# Designing a minibinder for a Holdemanella biformis glycosyltransferase

Target glycosyltransferase: MKEQGTIILIPSFEPNKKFINYIKQLKNYFSSIVVVNDGSKAEYQPIFDCINQYDEVQVIGYNTNKGKGYALKHGYKYIDDTIQNYSGIITVDCDGQHLVEDVYQISKQLNQGLTSNLVTLL

Starting binder: VKKYKRARKFTDKGFPTKSAFDKGIFVFIKDGNNYSLIVKAGDKYYLIELESFEDLLLFISFLESGEAVEVE

A model of the two together, with the target as the first chain:
């Protein structure tokens, strides 16, 4: 069952093709995934075009690399300006080092109102 | 750098650093007018109470700068 109200935010600069598989895993759990293309070179556009075809995925960005911090802030502003009624934003990197199952467990605790208990128990 | 009132209660050791920025999971929580950021870096969790959405943006910039150091 997909999570509601939690937005996944992924800053992405020059991702490898494994990113497509990571998105496929994430979209099984999350209905809203925002990807920020942080000025990747044109040769990477097919990866972004591929993931942008999924209903769960919104690709935003710009054509000049500005760094992870800028990309995160750009994504946060986009979400706060355009997505109504979100309760949380979880950021993950585009390299897949954070297990999708771990991200899902975090989102479940947020949706159950157990945030302070999650931090305390873990 | 603005002090964050509740970070010590949920933080094992100190304040999140550039390494937490580079490798961590960030969880921003918006509950009405209450804003929080949880930073998960490995087994460590940091809870940062924010006064506004703009504080989130400033905090991200602060972590990226590398001026925060881990307290030993």
């Amino acid at each position: 069952m997909k999570e509601q109200g939690t937005i996944i935010l992924i800053p992405s600069f020059e991702p490898n093709k494994k990113f497509i598989n990571y998105i496929k895993q994430l979209k099984n759990y999350f209905s809203s995934i925002v990807v920020v293309n942080d000025g990747s070179k044109a040769e990477y556009q097919p990866i972004f075009d591929c993931i942008n075809q999924y209903d769960e995925v919104q690709v935003i960005g710009y054509n000049t690399n500005k760094g992870k911090g800028y990309a995160l802030k750009h994504g946060y502003k986009y979400i706060d300006d355009t997505i109504q009624n979100y309760s949380g934003i979880i950021t993950v990197d585009c390299d897949g080092q954070h297990l999708v199952e771990d991200v899902y467990q975090i989102s479940k605790q947020l949706n159950q109102g157990l945030t302070s208990n999650l931090v305390t128990l873990l | 750098v603005k002090k964050y009132k509740r970070a010590r209660k949920f933080t094992d050791k100190g304040f999140p650093t550039k390494s937490a920025f580079d490798k961590g999971i960030f969880v921003f929580i918006k509950d009405g007018n209450n804003y929080s950021l949880i930073v998960k870096a490995g087994d460590k969790y940091y809870l940062i109470e924010l006064e506004s959405f703009e504080d989130l943006l400033l905090f991200i910039s602060f972590l990226e700068s590398g001026e925060a150091v881990e307290v030993e």

All structures here are computed, and every verdict on binding is a prediction rather than a measurement.

## The pairing strand and helix 1

Problem. Binder D22, in helix 1, hydrogen-bonds to target K68, and E64, in helix 2, to target G69. In strand 2, F26 and K30 pair with the target's backbone, and K30 forms a salt bridge with target D80. What follows from D to L at position 22, F to I at 26, K to R at 30 and E to I at 64?

Solution. Predicted binding is essentially unchanged, so the starting sequence remains the working design. R30 keeps the salt bridge and adds hydrogen bonds to target Q84 and Y86. Binder F21 loses contact with target K68 and G69, perhaps offsetting that gain.

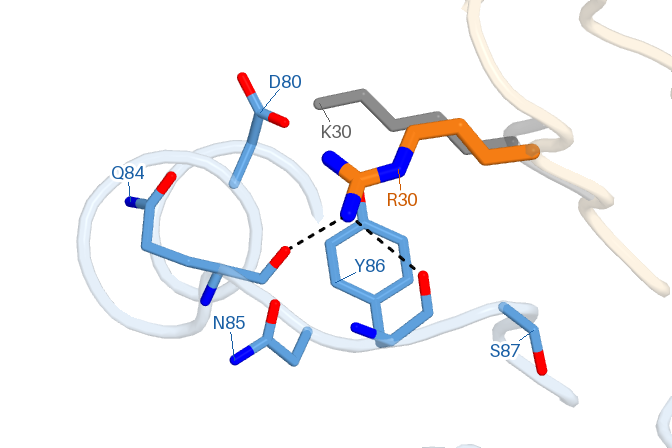
K to R at position 30 beside target D80 and Y86, with the old side chain gray, the new one orange and target residues blue. The close-ups each come from a single predicted structure, whose polar contacts are dashed; the discussion ignores those that don't recur across predictions.

Problem. Binder F26 pairs with and rests against target T91, while K40 and A41 (strand 3) and E72 (strand 5) have no steady partners. How does the design fare with F to L at position 26, K to I at 40, A to D at 41 and E to I at 72?

Solution. Predicted binding is improved, and all four substitutions enter the working design. L26 keeps the backbone pairing, and I40 reaches target I106. That new hydrophobic contact may help, though nothing isolates it.

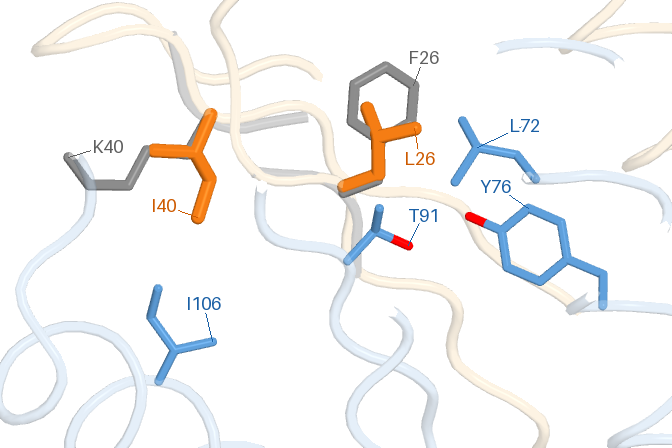
F to L at position 26 and K to I at 40, with target T91 and I106.

Problem. Binder F21, in helix 1, touches target K68 and L72, and L26 pairs with T91. In helix 2, F53 lies against target Y76, K77 and D80, and S61 hydrogen-bonds to K73. What about F to W at position 21, L to M at 26, F to W at 53 and S to A at 61?

Solution. This is expected to be a much weaker binder. W21 loses target K68, W53 loses K77, and A61 cannot supply the hydroxyl's hydrogen bond. The larger rings may fit poorly.

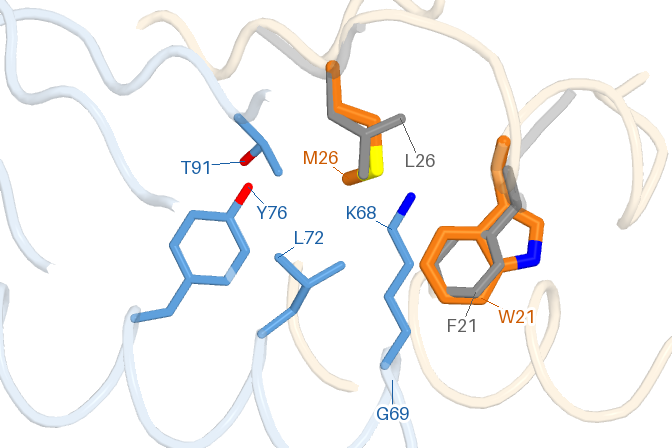
L to M at position 26 and F to W at 21, with target K68, L72 and T91.

Problem. Binder F21 and E64 meet target K68 and G69, respectively, while strand residues L26 and I29 meet T91 and L110. What results from F to L at position 21, L to A at 26, I to L at 29 and E to R at 64?

Solution. Predicted binding is reduced. Both strand contacts survive, but L21 loses target K68. R64 gives up the hydrogen bond to G69 and brings positive charge beside K68, a possible source of repulsion.

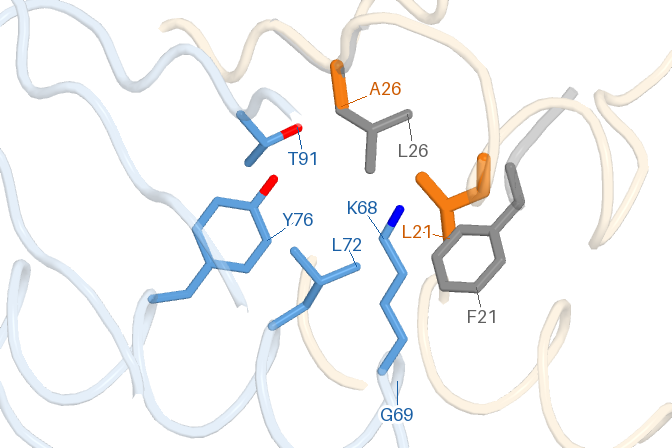
L to A at position 26 and F to L at 21, with target L72 and T91.

Problem. Binder F21 and D22 hydrogen-bond to target K68, K30 bridges to D80, and L47, in strand 4, grazes T115. What happens with F to Y at position 21, D to P at 22, K to F at 30 and L to E at 47?

Solution. The step is expected to reduce affinity sharply. Y21 hydrogen-bonds to target G69 instead, P22 keeps its bond, and E47 finds no partner. F30 loses both the salt bridge and contact with target Y86, a plausible cost.

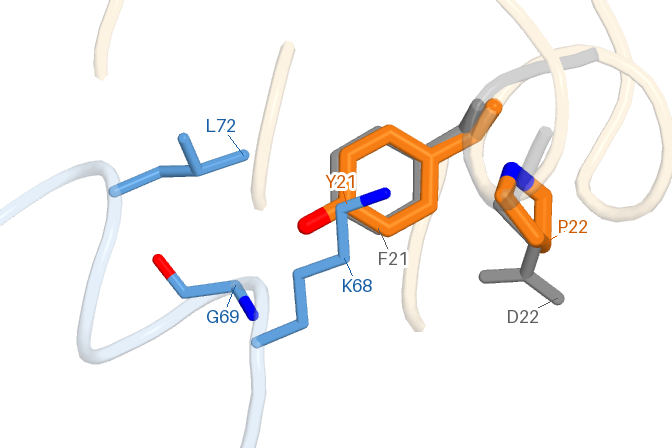
F to Y at position 21 and D to P at 22, with target K68 and G69.

## Helix 2 and its neighbors

Problem. Binder F28, in strand 2, touches target Y86 and I89, and I40 touches I106. F53 and L57 cover the target helix around Y76 and K77. What is the effect of F to M at position 28, I to T at 40, F to L at 53 and L to V at 57?

Solution. Predicted binding is greatly reduced. M28 keeps its partners, but T40 loses target I106, and neither L53 nor V57 reaches Y76. The smaller side chains probably cover too little nonpolar surface.

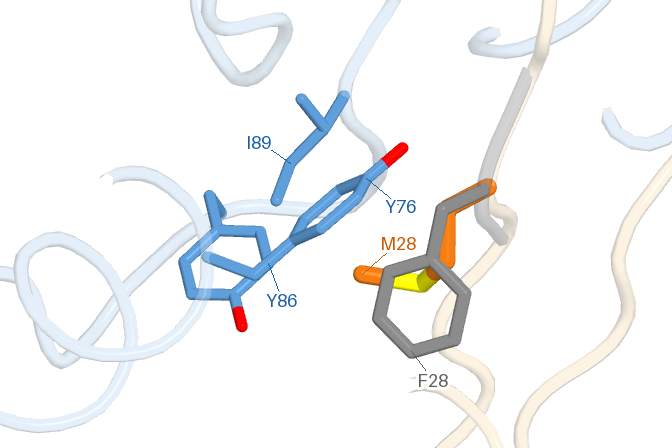
F to M at position 28, with target Y76, Y86 and I89.

Problem. Binder L26 pairs with target T91, and K30 bridges to D80. In helix 2, I60 touches target G69, K73 and Y76, and E64 hydrogen-bonds to G69. What comes of L to F at position 26, K to V at 30, I to V at 60 and E to S at 64?

Solution. A weaker binder is expected. F26 keeps the pairing and V60 adds target L72, but S64 only brushes G69. V30 cannot form the salt bridge, which may explain part of the decline.

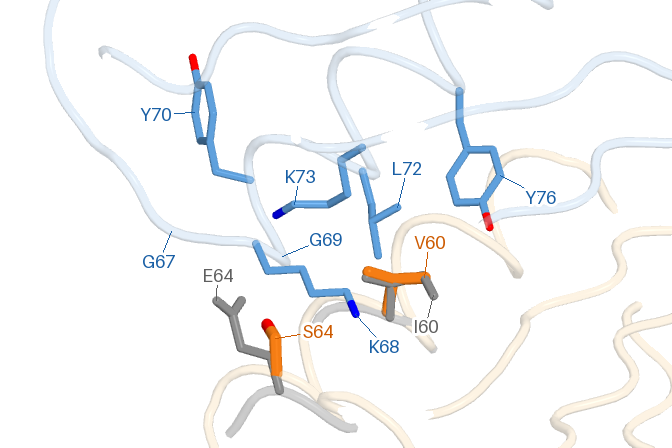
I to V at position 60 and E to S at 64, with target G69, L72 and K73.

Problem. Binder F21, K30, L47 and E64 lie at target K68, D80, T115 and G69, respectively. What follows from F to Y at position 21, K to E at 30, L to F at 47 and E to K at 64?

Solution. Predicted binding is strongly reduced, and the binder shifts on the target. Y21 leaves target K68, F47 has no partner, and E30 hydrogen-bonds to Y86 but forfeits the salt bridge. Both charge reversals may place like charges together, near target D80 and K68.

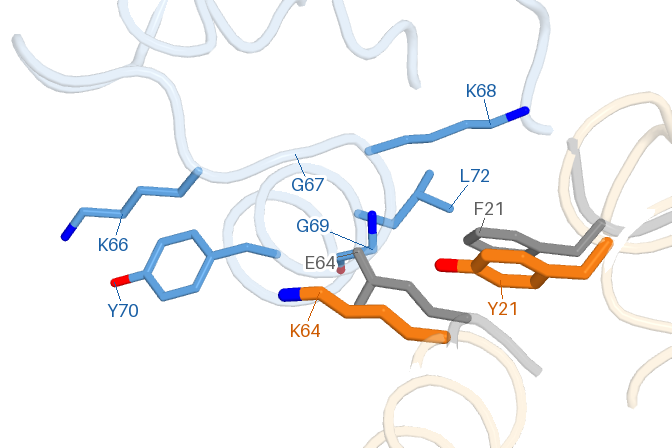
F to Y at position 21 and E to K at 64, with target K68 and G69.

Problem. Binder I40 touches target I106, helix residues L56 and L57 share Y76, and E64 hydrogen-bonds to G69. How do I to E at position 40, L to I at 56, L to Y at 57 and E to V at 64 fare?

Solution. The result is expected to be a far weaker binder. I56 keeps target Y76, but Y57 loses it, E40 leaves I106, and V64 barely reaches G69. Binder K30 loses its salt bridge and E54 nears target D80, suggesting disturbed packing and charge repulsion.

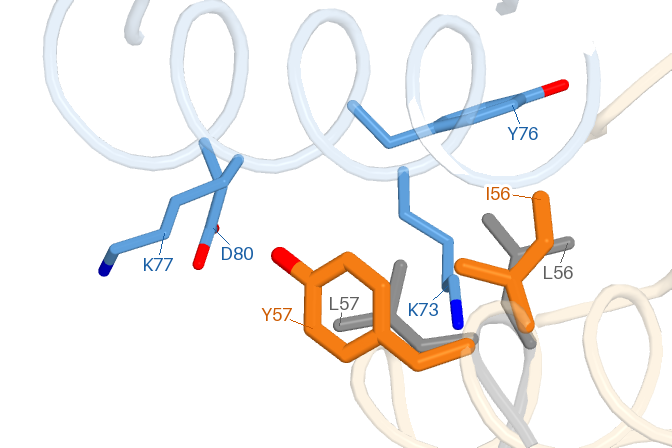
L to Y at position 57 and L to I at 56, with target K73, Y76 and K77.

Problem. Binder F21 touches target K68 and L72, and I60 touches G69, K73 and Y76. Loop residue F10 and helix residue F62 have no steady partners. What about F to K at position 10, F to L at 21, I to V at 60 and F to L at 62?

Solution. The step is expected to enhance affinity, and it becomes the working design. L21 keeps the backbone bond to target K68 and touches G69 and L72, while V60 loses Y76. L21 and V60 each appeared in an earlier setback, so context seems to matter. The contacts offer no clear explanation.

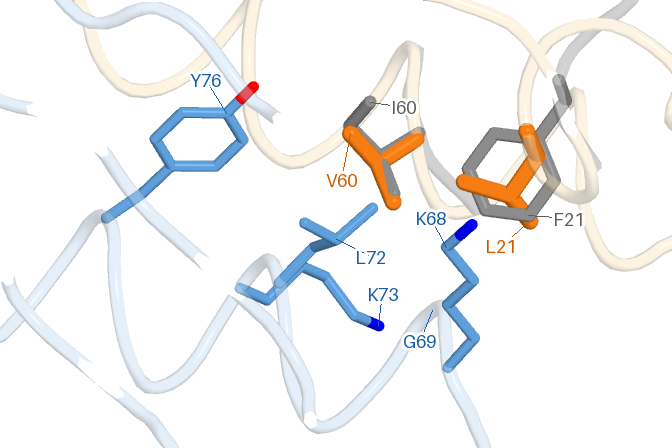
I to V at position 60 and F to L at 21, with target G69, L72 and Y76.

## The sheet and surrounding contacts

Problem. Binder strand residues I25 and L26 touch target H98 and T91. L57 spans target K73, Y76 and K77, and S61 hydrogen-bonds to K73. What results from I to V at position 25, L to G at 26, L to F at 57 and S to A at 61?

Solution. Predicted binding is much reduced. V25 keeps target H98 and G26 its hydrogen bonds, but F57 and A61 largely release K73, and the salt bridge to D80 disappears. Glycine's flexibility may also loosen the strand.

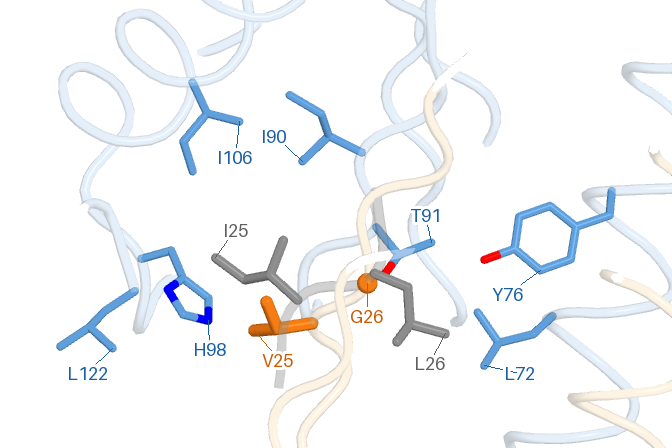
L to G at position 26 and I to V at 25, with target T91 and H98.

Problem. Binder loop residues R6 and T11 have no steady partners. I38, in strand 3, touches target L118, and E64 hydrogen-bonds to G69. What happens with R to S at position 6, T to A at 11, I to L at 38 and E to D at 64?

Solution. A stronger binder is expected, and the working design takes all four substitutions. L38 adds target L122, A11 grazes V119, and binder R8 reaches S116. D64 touches G69 without the hydrogen bond. Broader packing on the target's C-terminal region may account for the gain.

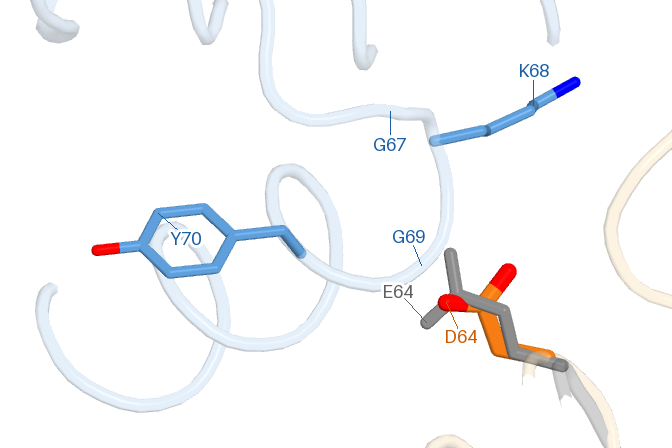
E to D at position 64, with target K68 and G69.

Problem. In binder strand 2, V27 touches target I90, I106 and L110, F28 pairs with I89, and I29 touches L110. Helix residue L56 meets target Y76. What comes of V to Q at position 27, F to W at 28, I to P at 29 and L to I at 56?

Solution. Predicted binding is severely reduced. I56 keeps its contact, but Q27 and P29 lose their hydrophobic partners, and W28 touches target G88 without pairing to I89. Polar glutamine and proline, which lacks a backbone NH, probably disrupt the shared sheet.

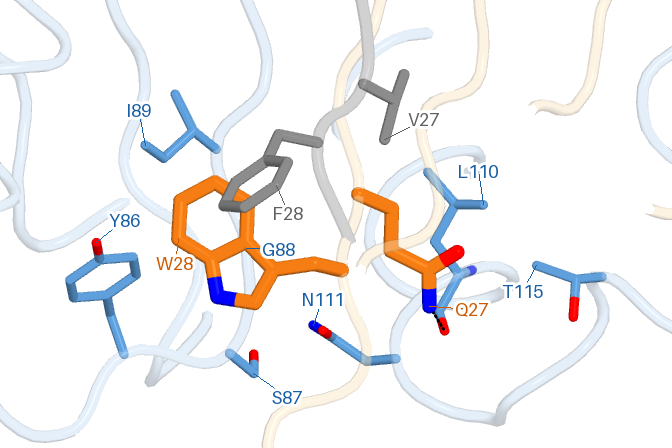
F to W at position 28 and V to Q at 27, with target G88, I89 and L110 and the old binder overlaid on the new pose.

Problem. Binder L38 touches target L118 and L122. F53, V60 and S61 line the target helix from G69 to D80. What is the effect of L to V at position 38, F to L at 53, V to I at 60 and S to V at 61?

Solution. These substitutions are expected to reduce affinity. I60 gains target Y76, but L53 loses Y76 and K77, V38 loses L122, and V61 touches K73 without a hydrogen bond. The losses apparently outweigh the gain.

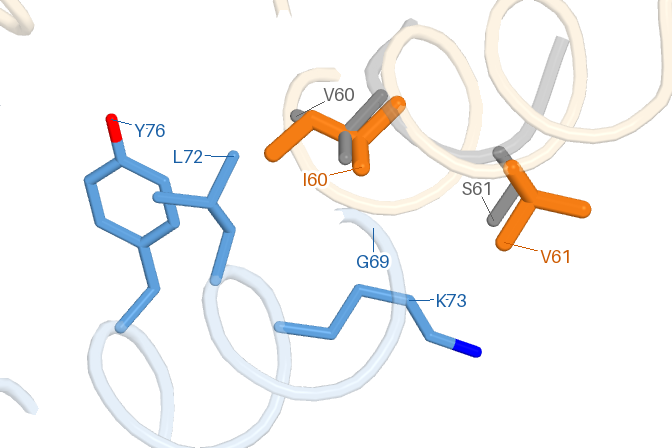
V to I at position 60 and S to V at 61, with target K73 and Y76.

Problem. Binder L21 meets target K68 and L72, F28 meets Y86 and I89, and L56 meets Y76. S36, in strand 3, grazes target T115. What follows from L to P at position 21, F to M at 28, S to G at 36 and L to A at 56?

Solution. A much weaker binder is expected, with a shifted pose. M28 and A56 touch target Y76, and G36 grazes L118, but P21 has no steady contact. Proline may distort helix 1, since binder D22 also loses its bond to target K68.

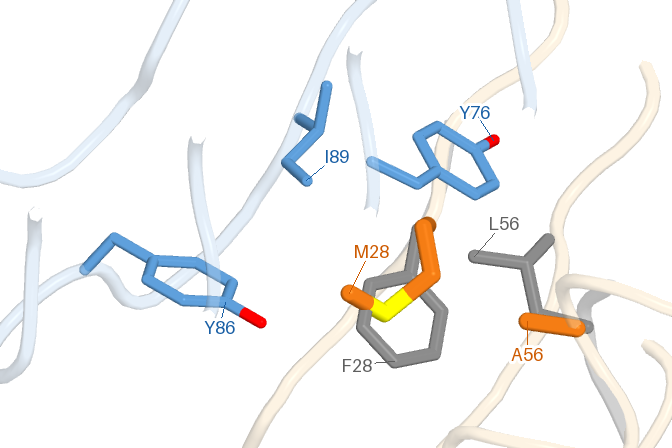
F to M at position 28 and L to A at 56, with target Y76, Y86 and I89.

Problem. Binder D22 hydrogen-bonds to target K68, and loop residue G24 grazes T91 and H98. I29 touches target L110, and L38 touches L118 and L122. How do D to S at position 22, G to D at 24, I to V at 29 and L to I at 38 fare?

Solution. Predicted binding is markedly reduced. S22, V29 and I38 make only glancing contacts, and D24 has no steady partner. The loop may depend on glycine's flexibility, though this step cannot separate the causes.

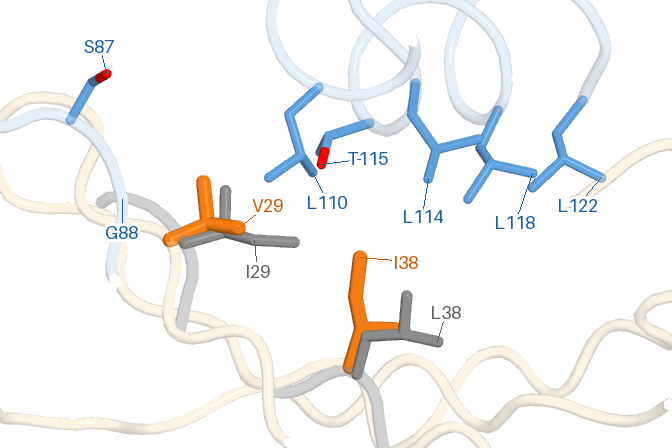
I to V at position 29 and L to I at 38, with target L110, L118 and L122.

## What the target favors

The best design combines steps 2, 10 and 12 and is expected to be a far stronger binder than the start: VKKYKSARKKADKGFPTKSALDKGILVFIKDGNNYSLLVIDGDKYYLIELESFEDLLLFVSLLDSGEAVEVI

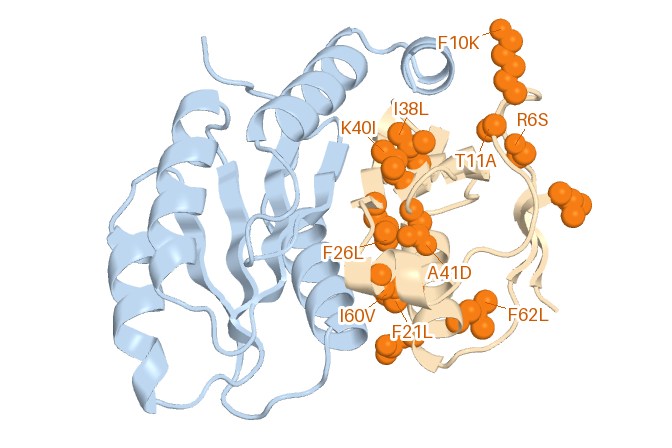
The final complex, with the target pale blue, the binder pale orange and side chains that differ from the start as orange spheres.

Because substitutions came in groups, preferences at single positions are inferences. The predictions favor a binder strand that pairs with target S87, I89 and T91, carrying hydrophobic L26, V27, F28 and I29. Position 30 suits lysine, or perhaps arginine, opposite target D80.

Against the target helix, they favor binder F53, L56 and L57 around Y76, valine or isoleucine at 60, and the hydroxyl of S61 at K73. Near target K68 and G69, leucine or phenylalanine suits binder position 21, and an acidic residue suits 64. Binder L38, I40, Y45 and L47 provide nonpolar cover for the target's C-terminal region.

The predictions argue against proline at binder positions 21 and 29, larger rings at 21, 28 and 53, polar residues at 27 and 40, positive charge at 64, and loss of the positive charge at 30.